# Substitutions in a minibinder against ribosomal protein bS6

The target was small ribosomal subunit protein bS6, from Bacteria candidate phyla.

Target sequence: MKYEIMAIYKNDLGEEGAANLSKKMQEIITSLGAKVVETNFWGRRKFAYEINHSTEGFYDVISIECESSIVAKLRVKLNLLSGLVRYLITAQK

Starting binder sequence: QDLSEENAKKLFKSFSKEKQRKIIEILKEAAKKPDSEIDEEKVVEEIVEVLQDFKKNSRRFFLFFVLEKFLAGPTLQKGIESLAKFLESVYNQ

Co-folded model of the target and the binder:
Amino acid sequence: MKYEIMAIYKNDLGEEGAANLSKKMQEIITSLGAKVVETNFWGRRKFAYEINHSTEGFYDVISIECESSIVAKLRVKLNLLSGLVRYLITAQK
Amino acid sequence: QDLSEENAKKLFKSFSKEKQRKIIEILKEAAKKPDSEIDEEKVVEEIVEVLQDFKKNSRRFFLFFVLEKFLAGPTLQKGIESLAKFLESVYNQ
Repeated sequence: MKYEIMAIYKNDLGEEGAANLSKKMQEIITSLGAKVVETNFWGRRKFAYEINHSTEGFYDVISIECESSIVAKLRVKLNLLSGLVRYLITAQK
Repeated sequence: QDLSEENAKKLFKSFSKEKQRKIIEILKEAAKKPDSEIDEEKVVEEIVEVLQDFKKNSRRFFLFFVLEKFLAGPTLQKGIESLAKFLESVYNQ
């Protein structure tokens, strides 16, 4: 099954810190047996609205392929990941 | 490609009137529920389905704007309601 992970990283990580967190995200994904199909690191973006007293953050999109059971394990690990402001995992057709 | 409110408005206007109505309806139905009953990922997946044939990066741009609105409100319900009102005002222009 195909899933898309949309992620927002903390602005204070800086460009390099956000890129490293993106790599860590991909390592977590592959360590659980999921396949990274495509990545699209958008970089620093201005928010339309203030979030957590910040007007900027880093946006990332990671497309993966895995069994649905792996998604639950992935959520557990992402919920513990420092620097990840928000993420959303959606099933894709 | 900034996630400004103006750029999101332009993108939303480029969707067909039918797609615009469907997205507004999805958000209004979700906003009727208290936060504990709102499945944010399902709401986003329904929007993805409406926009399935649209250009991938344009869809992602709009979805990041949606996610920012969800995060900006004092509650998820209020964020969804605010987005629905914003999009409805654009639809009626």

All structures described here were computed models, and all outcomes were predictions drawn from them rather than measurements.

1. The first variant of the binder had lysine in place of Glu40 and aspartate in place of Glu49. These glutamates, both on helix 3, had formed salt bridges with target Arg86 and Lys93, respectively. The pair was predicted to destabilize the complex, so the starting design remained the incumbent, the best design so far. Asp49 kept its bridge, whereas Lys40 set a positive charge beside target Arg86, making repulsion the likelier cause.

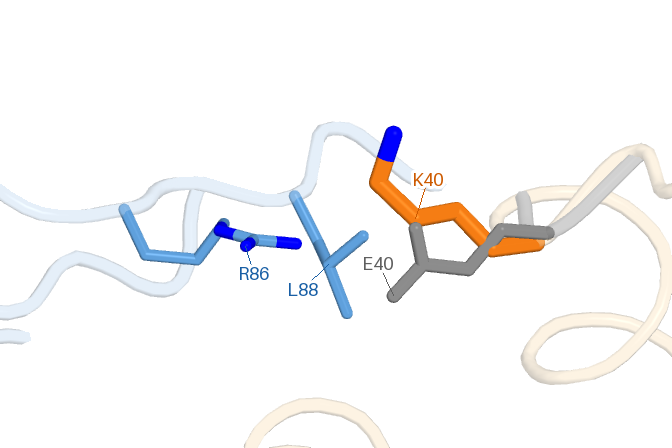
Lysine (orange) in place of binder Glu40 (gray), with target Arg86 and Leu88 (blue). Throughout, dashed lines are the polar contacts of just the one model drawn; the text follows the consensus of the predictions, so the two can differ.

2. Isoleucine stood in place of Glu41, glycine in place of Phe61 and leucine in place of Ala72. Glu41 had paired with target Arg75 and hydrogen-bonded to the target's Ile89 backbone, while Phe61 and Ala72 had rested against target Trp42 and Tyr49. The predicted effect was negative. Ile41 still touched the arginine but lost both polar interactions, Gly61 scarcely reached the tryptophan, and Leu72 left the tyrosine. Glycine may also have loosened the binder's helix 4.

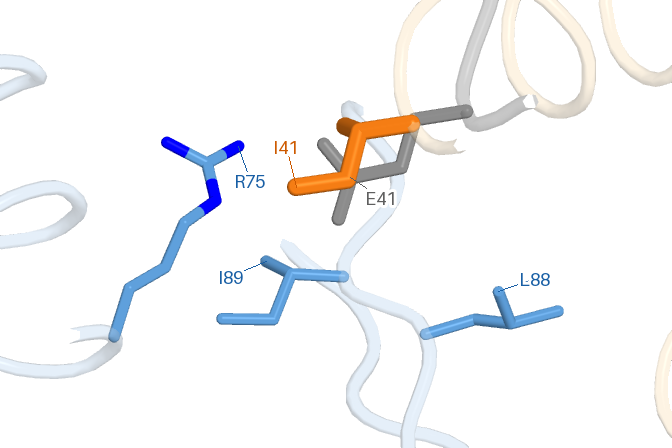
Isoleucine in place of binder Glu41, with target Arg75, Leu88 and Ile89.

3. Tyrosine was put in place of both Glu40, the partner of target Arg86, and Asn57, which had grazed target Asn40 and Trp42. This was computed to be unfavorable. Tyr40 lay against the arginine and hydrogen-bonded to the backbone of target Tyr87, and Tyr57 met the tryptophan. These gains apparently did not repay the lost charge pair.

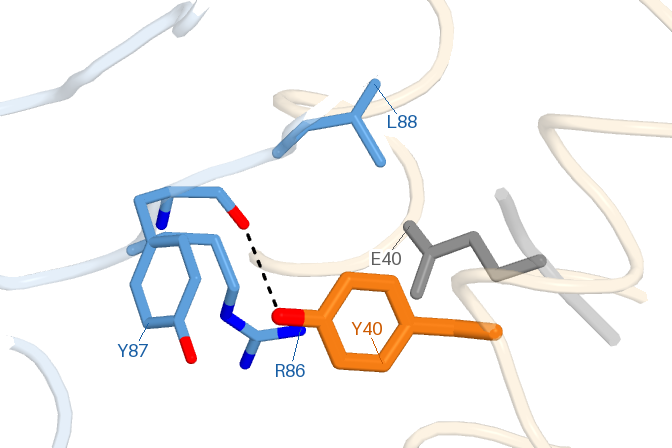
Tyrosine in place of binder Glu40, with target Arg86, Tyr87 and Leu88.

4. This variant carried leucine in place of Glu5, glutamine in place of Arg60 and tyrosine in place of Phe61. In the incumbent, these residues had respectively hydrogen-bonded to target Tyr49, paired with target Glu4 and leaned on target Trp42. The predicted effect was neutral, and the incumbent stayed. Leu5 made little contact, but Gln60 hydrogen-bonded to the glutamate and Tyr61 stayed on the tryptophan, which may have preserved enough of the interface.

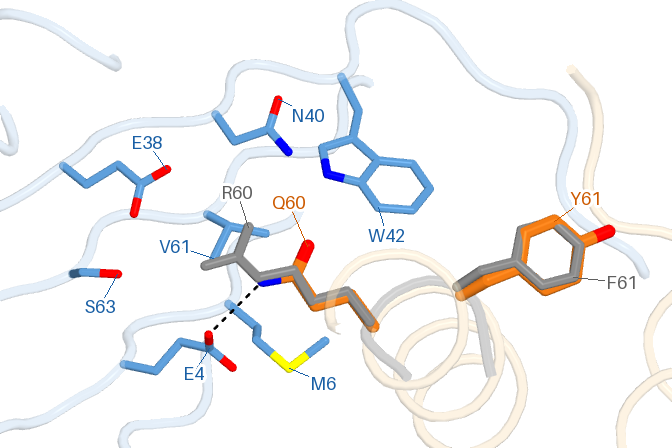
Glutamine and tyrosine in place of binder Arg60 and Phe61, with target Glu4, Trp42 and Val61.

5. Glutamate was introduced in place of Asn57, glutamine in place of Glu68 and methionine in place of Lys69. Asn57 had been peripheral, Glu68 had hydrogen-bonded to the target's Tyr59 and Ala48 backbone, and Lys69 to target Tyr49. Computed stability was essentially unchanged, and the variant was not retained. Gln68 kept both hydrogen bonds and Met69 still lay against target Tyr49, suggesting that neither original charge was essential.

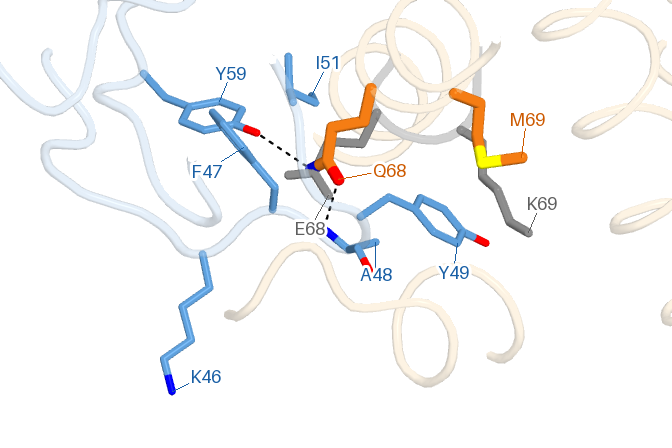
Glutamine and methionine in place of binder Glu68 and Lys69, with target Ala48, Tyr49 and Tyr59.

6. Leucine in place of Glu41 came with glutamine in place of Phe64 and isoleucine in place of Leu67. Glu41 had paired with target Arg75, Phe64 had covered target Met6, Trp42, Tyr59 and Val61, and Leu67 had lacked a consistent partner. The set was predicted to destabilize the complex greatly. The binder could not be placed reliably, leaving its new contacts unknown. A polar amide facing that hydrophobic patch was a plausible cause, as was the removed charge.

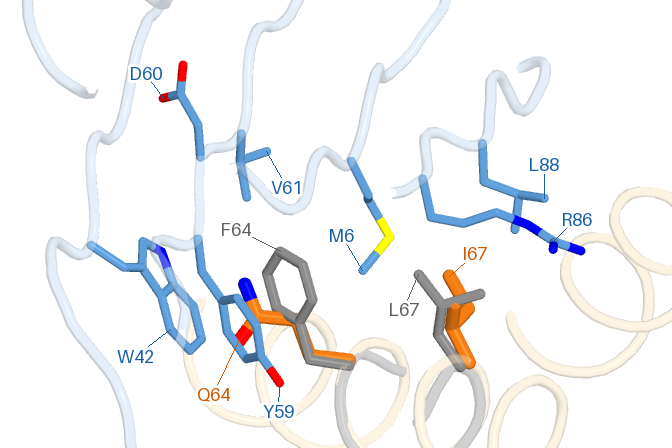
Glutamine and isoleucine in place of binder Phe64 and Leu67, overlaid on the incumbent's pose, with target Met6, Trp42 and Arg86.

7. Helix 4 received isoleucine in place of Leu63 and asparagine in place of Glu68. Leu63 had touched target Met6, and Glu68 had sat among target Phe47, Ile51 and Tyr59. The pair was predicted to stabilize the complex, and this variant became the incumbent. Ile63 kept its methionine contact, while Asn68 retained the glutamate's hydrogen bonds and also fitted against target Ala48. Binder Leu3 gained a backbone hydrogen bond to that alanine. A shorter, neutral side chain may have suited this partly nonpolar site, although neither substitution was tested alone.

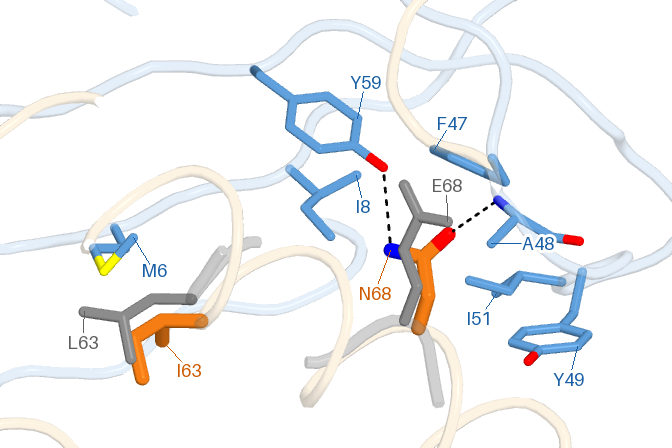
Isoleucine and asparagine in place of binder Leu63 and Glu68, with target Met6, Phe47, Ala48 and Tyr59.

8. The new incumbent was given serine in place of Gln1, phenylalanine in place of Leu3 and glutamate in place of Asn68. Gln1 had made no lasting contact, whereas Leu3 and Asn68 had each engaged target Ala48 and Tyr59. The combination was computed to be unfavorable. Ser1 only brushed target Arg45, and Phe3 reached target Trp42 and Arg45 but lacked the backbone bond to the alanine. Glu68 kept its hydrogen bonds without the close fit to that alanine, so looser contact there may have been responsible.

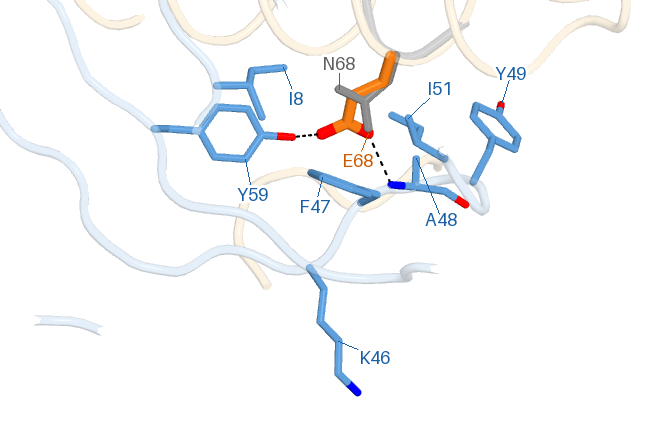
Glutamate in place of binder Asn68, with target Phe47, Ala48, Ile51 and Tyr59.

9. Serine in place of the unengaged Gln1 and glutamate in place of Asn68 recurred, now with asparagine in place of Arg60. Arg60 had paired with target Glu4, and Asn68 had adjoined target Phe47, Ala48, Ile51 and Tyr59. The predicted effect was negative. Asn60 offered a hydrogen bond instead of the salt bridge, Glu68 held only the tyrosine, and binder Leu3 lost its contacts. New polar interactions from binder Lys56 and Asn57 seemingly fell short of compensating.

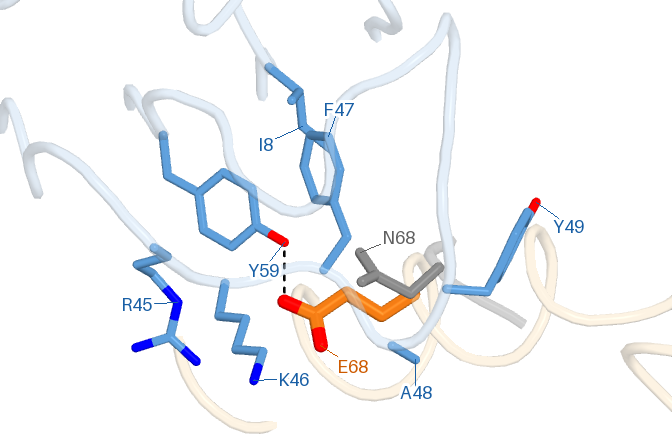
Glutamate in place of binder Asn68, with target Phe47, Ala48 and Tyr59.

10. Tryptophan was set in place of the peripheral Asn57, glutamine in place of Phe64 and phenylalanine in place of Asn68. Phe64 had occupied the hydrophobic patch, and Asn68 had hydrogen-bonded to target Ala48 and Tyr59. A large destabilization was predicted. The binder adopted a different pose, with Phe68 on the patch, Gln64 hydrogen-bonded to target Glu4 and Trp57 unengaged. The shift suggested that the patch drew in a replacement ring at the expense of the original arrangement.

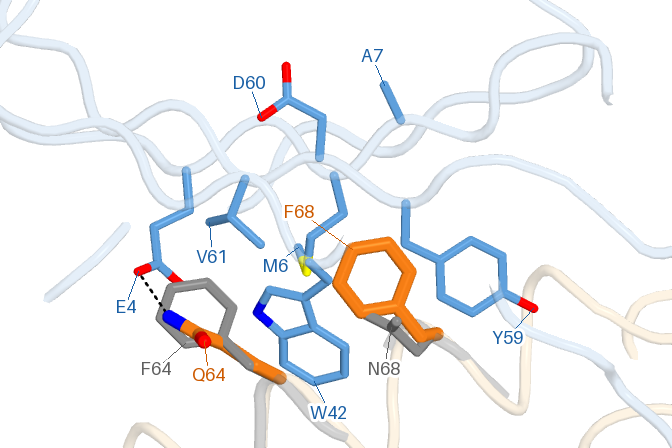
Glutamine and phenylalanine in place of binder Phe64 and Asn68, with the incumbent overlaid on the variant's pose beside target Glu4, Met6 and Trp42.

11. This variant had phenylalanine in place of Ser4, leucine in place of Glu40 and histidine in place of Arg60. Ser4 had skimmed target Ala48, and the other two had formed salt bridges with target Arg86 and Glu4. It was computed to be strongly unfavorable. Phe4 found no partner, Leu40 and His60 stayed in contact without the bridges, and binder Leu3 and Glu5 lost hydrogen bonds. The penalty probably reflected several of these losses together.

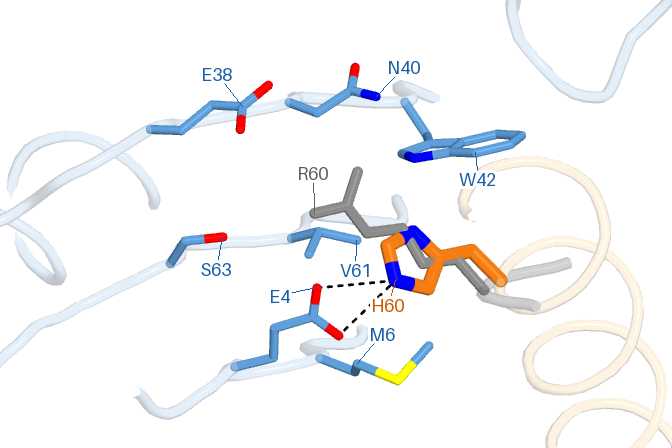
Histidine in place of binder Arg60, with target Glu4, Met6, Trp42 and Val61.

12. Aspartate appeared in place of Glu5, glutamine in place of Arg60 and tryptophan in place of Phe64. The old residues had engaged the target's Tyr49, Glu4 and hydrophobic patch, respectively. Together the substitutions were predicted to destabilize the complex. Trp64 still covered the patch and Gln60 hydrogen-bonded to target Glu4, Asn40 and Trp42, but Asp5 approached the like-charged target Glu50. Binder Leu3 and Asn68 also lost their bonds to target Ala48. Either repulsion or the bulkier ring could have disturbed that region.

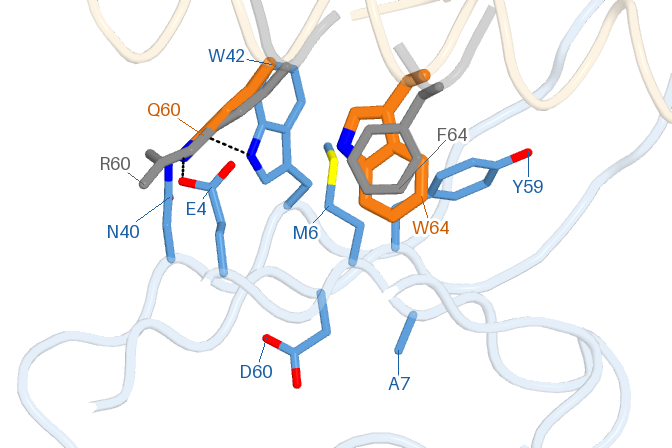
Glutamine and tryptophan in place of binder Arg60 and Phe64, with target Glu4, Met6, Asn40 and Trp42.

13. Tyrosine in place of Glu5 was combined with isoleucine in place of Glu40. The former glutamate had hydrogen-bonded to target Tyr49, and the latter had paired with target Arg86. The predicted effect was negative. Tyr5 took over the backbone bond to target Ala48 from binder Leu3, binder Phe65 lost contacts, and Ile40 touched only target Leu88. The missing salt bridge was again a likely contributor, as with every other replacement of Glu40 so far.

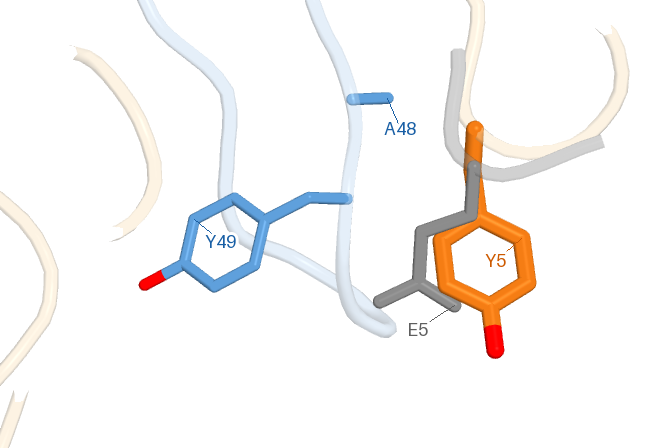
Tyrosine in place of binder Glu5, with target Ala48 and Tyr49.

14. Alanine stood in place of Glu5, glutamine in place of Glu41 and leucine in place of Phe64. The target's Tyr49, Arg75 and hydrophobic patch had been their respective partners. The computed result was strongly unfavorable. Ala5 lost the hydrogen bond, Gln41 lost the salt bridge, and Leu64 failed to reach target Ile8 and Val61. Hydrophobicity alone may have been insufficient at position 64, though the polar losses confounded that reading.

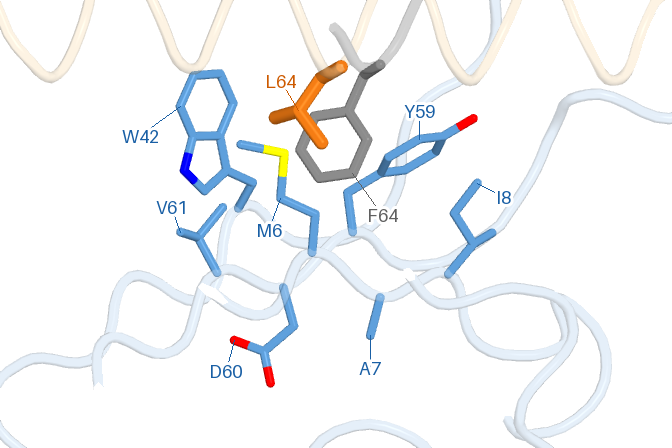
Leucine in place of binder Phe64, with target Met6, Ile8, Trp42, Tyr59 and Val61.

15. Phenylalanine in place of Leu3 and glutamate in place of Asn68 were tried with Gln1 left intact. Both old residues had contacted target Ala48 and Tyr59. The pair was predicted to destabilize the complex. Phe3 lay against target Arg45 and Tyr59 without the backbone bond to the alanine, and Glu68 no longer fitted against target Ala48 or Ile51. The serine of variant 8 was thus unnecessary for a penalty, and suspicion fell on Glu68, common to variants 8, 9 and 15.

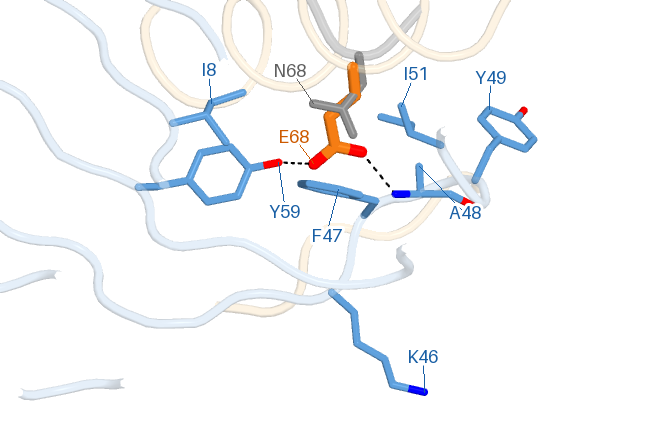
Glutamate in place of binder Asn68, with target Phe47, Ala48, Ile51 and Tyr59.

16. Asparagine was put in place of Arg59 and leucine in place of Phe61. Arg59 had made only glancing contact with target Glu4 and Gln92, as had Phe61 with target Trp42. The predicted effect was strongly negative. Asn59 was unengaged and Leu61 settled against the tryptophan, while binder Asn68 lost its hold on target Ala48 and binder Arg60 sat less closely against target Glu4. Helix 4 may have shifted, but the contacts did not explain so large a penalty.

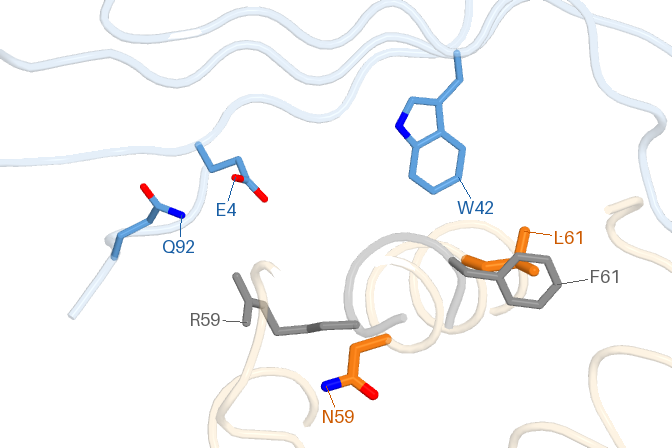
Asparagine and leucine in place of binder Arg59 and Phe61, with target Glu4, Trp42 and Gln92.

17. Leucine in place of Glu40 accompanied tryptophan in place of Arg60 and serine in place of Phe64. The original residues had bridged to target Arg86 and Glu4 and filled the hydrophobic patch. The variant was predicted to destabilize the complex severely. Leu40 met only target Leu88, Trp60 kept a hydrogen bond to the glutamate, and Ser64 touched only target Phe47. Vacating the patch while removing both charge pairs probably accounted for the outcome.

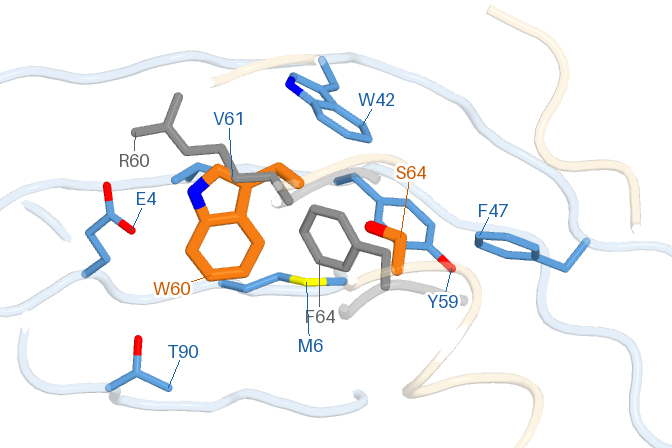
Tryptophan and serine in place of binder Arg60 and Phe64, with target Glu4, Trp42 and Phe47.

18. This variant carried phenylalanine in place of Leu3, alanine in place of Val44 and methionine in place of Lys69. Leu3 had contacted target Ala48 and Tyr59, Val44 target Leu88, and Lys69 target Tyr49. The set was computed to be favorable and became the incumbent. Phe3 nestled among target Trp42, Arg45, Lys46, Phe47 and Tyr59. Binder Asp2, Phe3 and Glu5 hydrogen-bonded along the target backbone at Lys46, Ala48 and Glu50, while Ala44 kept its contact and Met69 added target Phe47. Closer pairing of the binder's N-terminus with this strand was a likely reason. No single substitution could be credited, since Phe3 had appeared in unfavorable variants with Glu68, and Met69 in a neutral one.

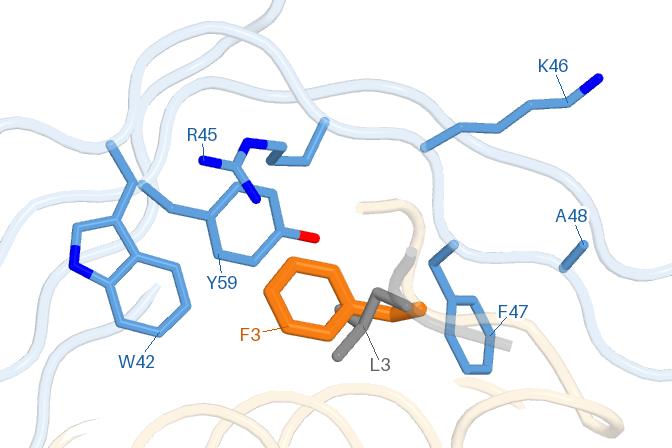
Phenylalanine in place of binder Leu3, with target Trp42, Arg45, Lys46, Phe47, Ala48 and Tyr59.

Variant 18 was the best design overall, carrying Ile63 and Asn68 from variant 7 together with Phe3, Ala44 and Met69. Its complex was predicted to be far more stable than that of the starting design, and its interface was modeled with confidence.

Final binder sequence: QDFSEENAKKLFKSFSKEKQRKIIEILKEAAKKPDSEIDEEKVAEEIVEVLQDFKKNSRRFFIFFVLNMFLAGPTLQKGIESLAKFLESVYNQ

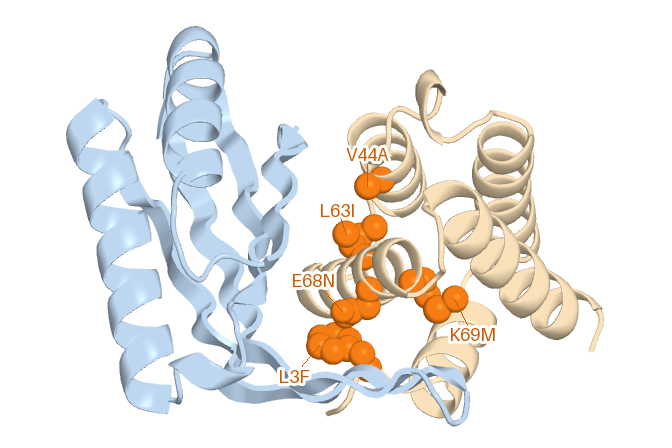
The final complex, with the target pale blue, the binder pale orange and the side chains that differ from the start as orange spheres.

Taken together, the predictions favored a binder with phenylalanine at position 64, covering the target's Met6, Ile8, Trp42, Tyr59 and Val61. Around this center they favored complementary charges: binder Glu40, Glu41 and Glu49 opposite target Arg86, Arg75 and Lys93, and binder Arg59 and Arg60 near target Glu4, although glutamine at 60 was tolerated in one combination. Along the target strand from Arg45 to Glu50, the preferred binder combined a small neutral amide at 68, an aromatic ring at 3, methionine at 69 and an N-terminal backbone available for hydrogen bonding.

The predictions disfavored variants with a polar, smaller or bulkier residue at binder position 64, without the acid at 40 or 41, with glutamate restored at 68, or with Arg59 and Phe61 replaced together. Because every variant held several substitutions, these preferences applied more securely to combinations than to single residues.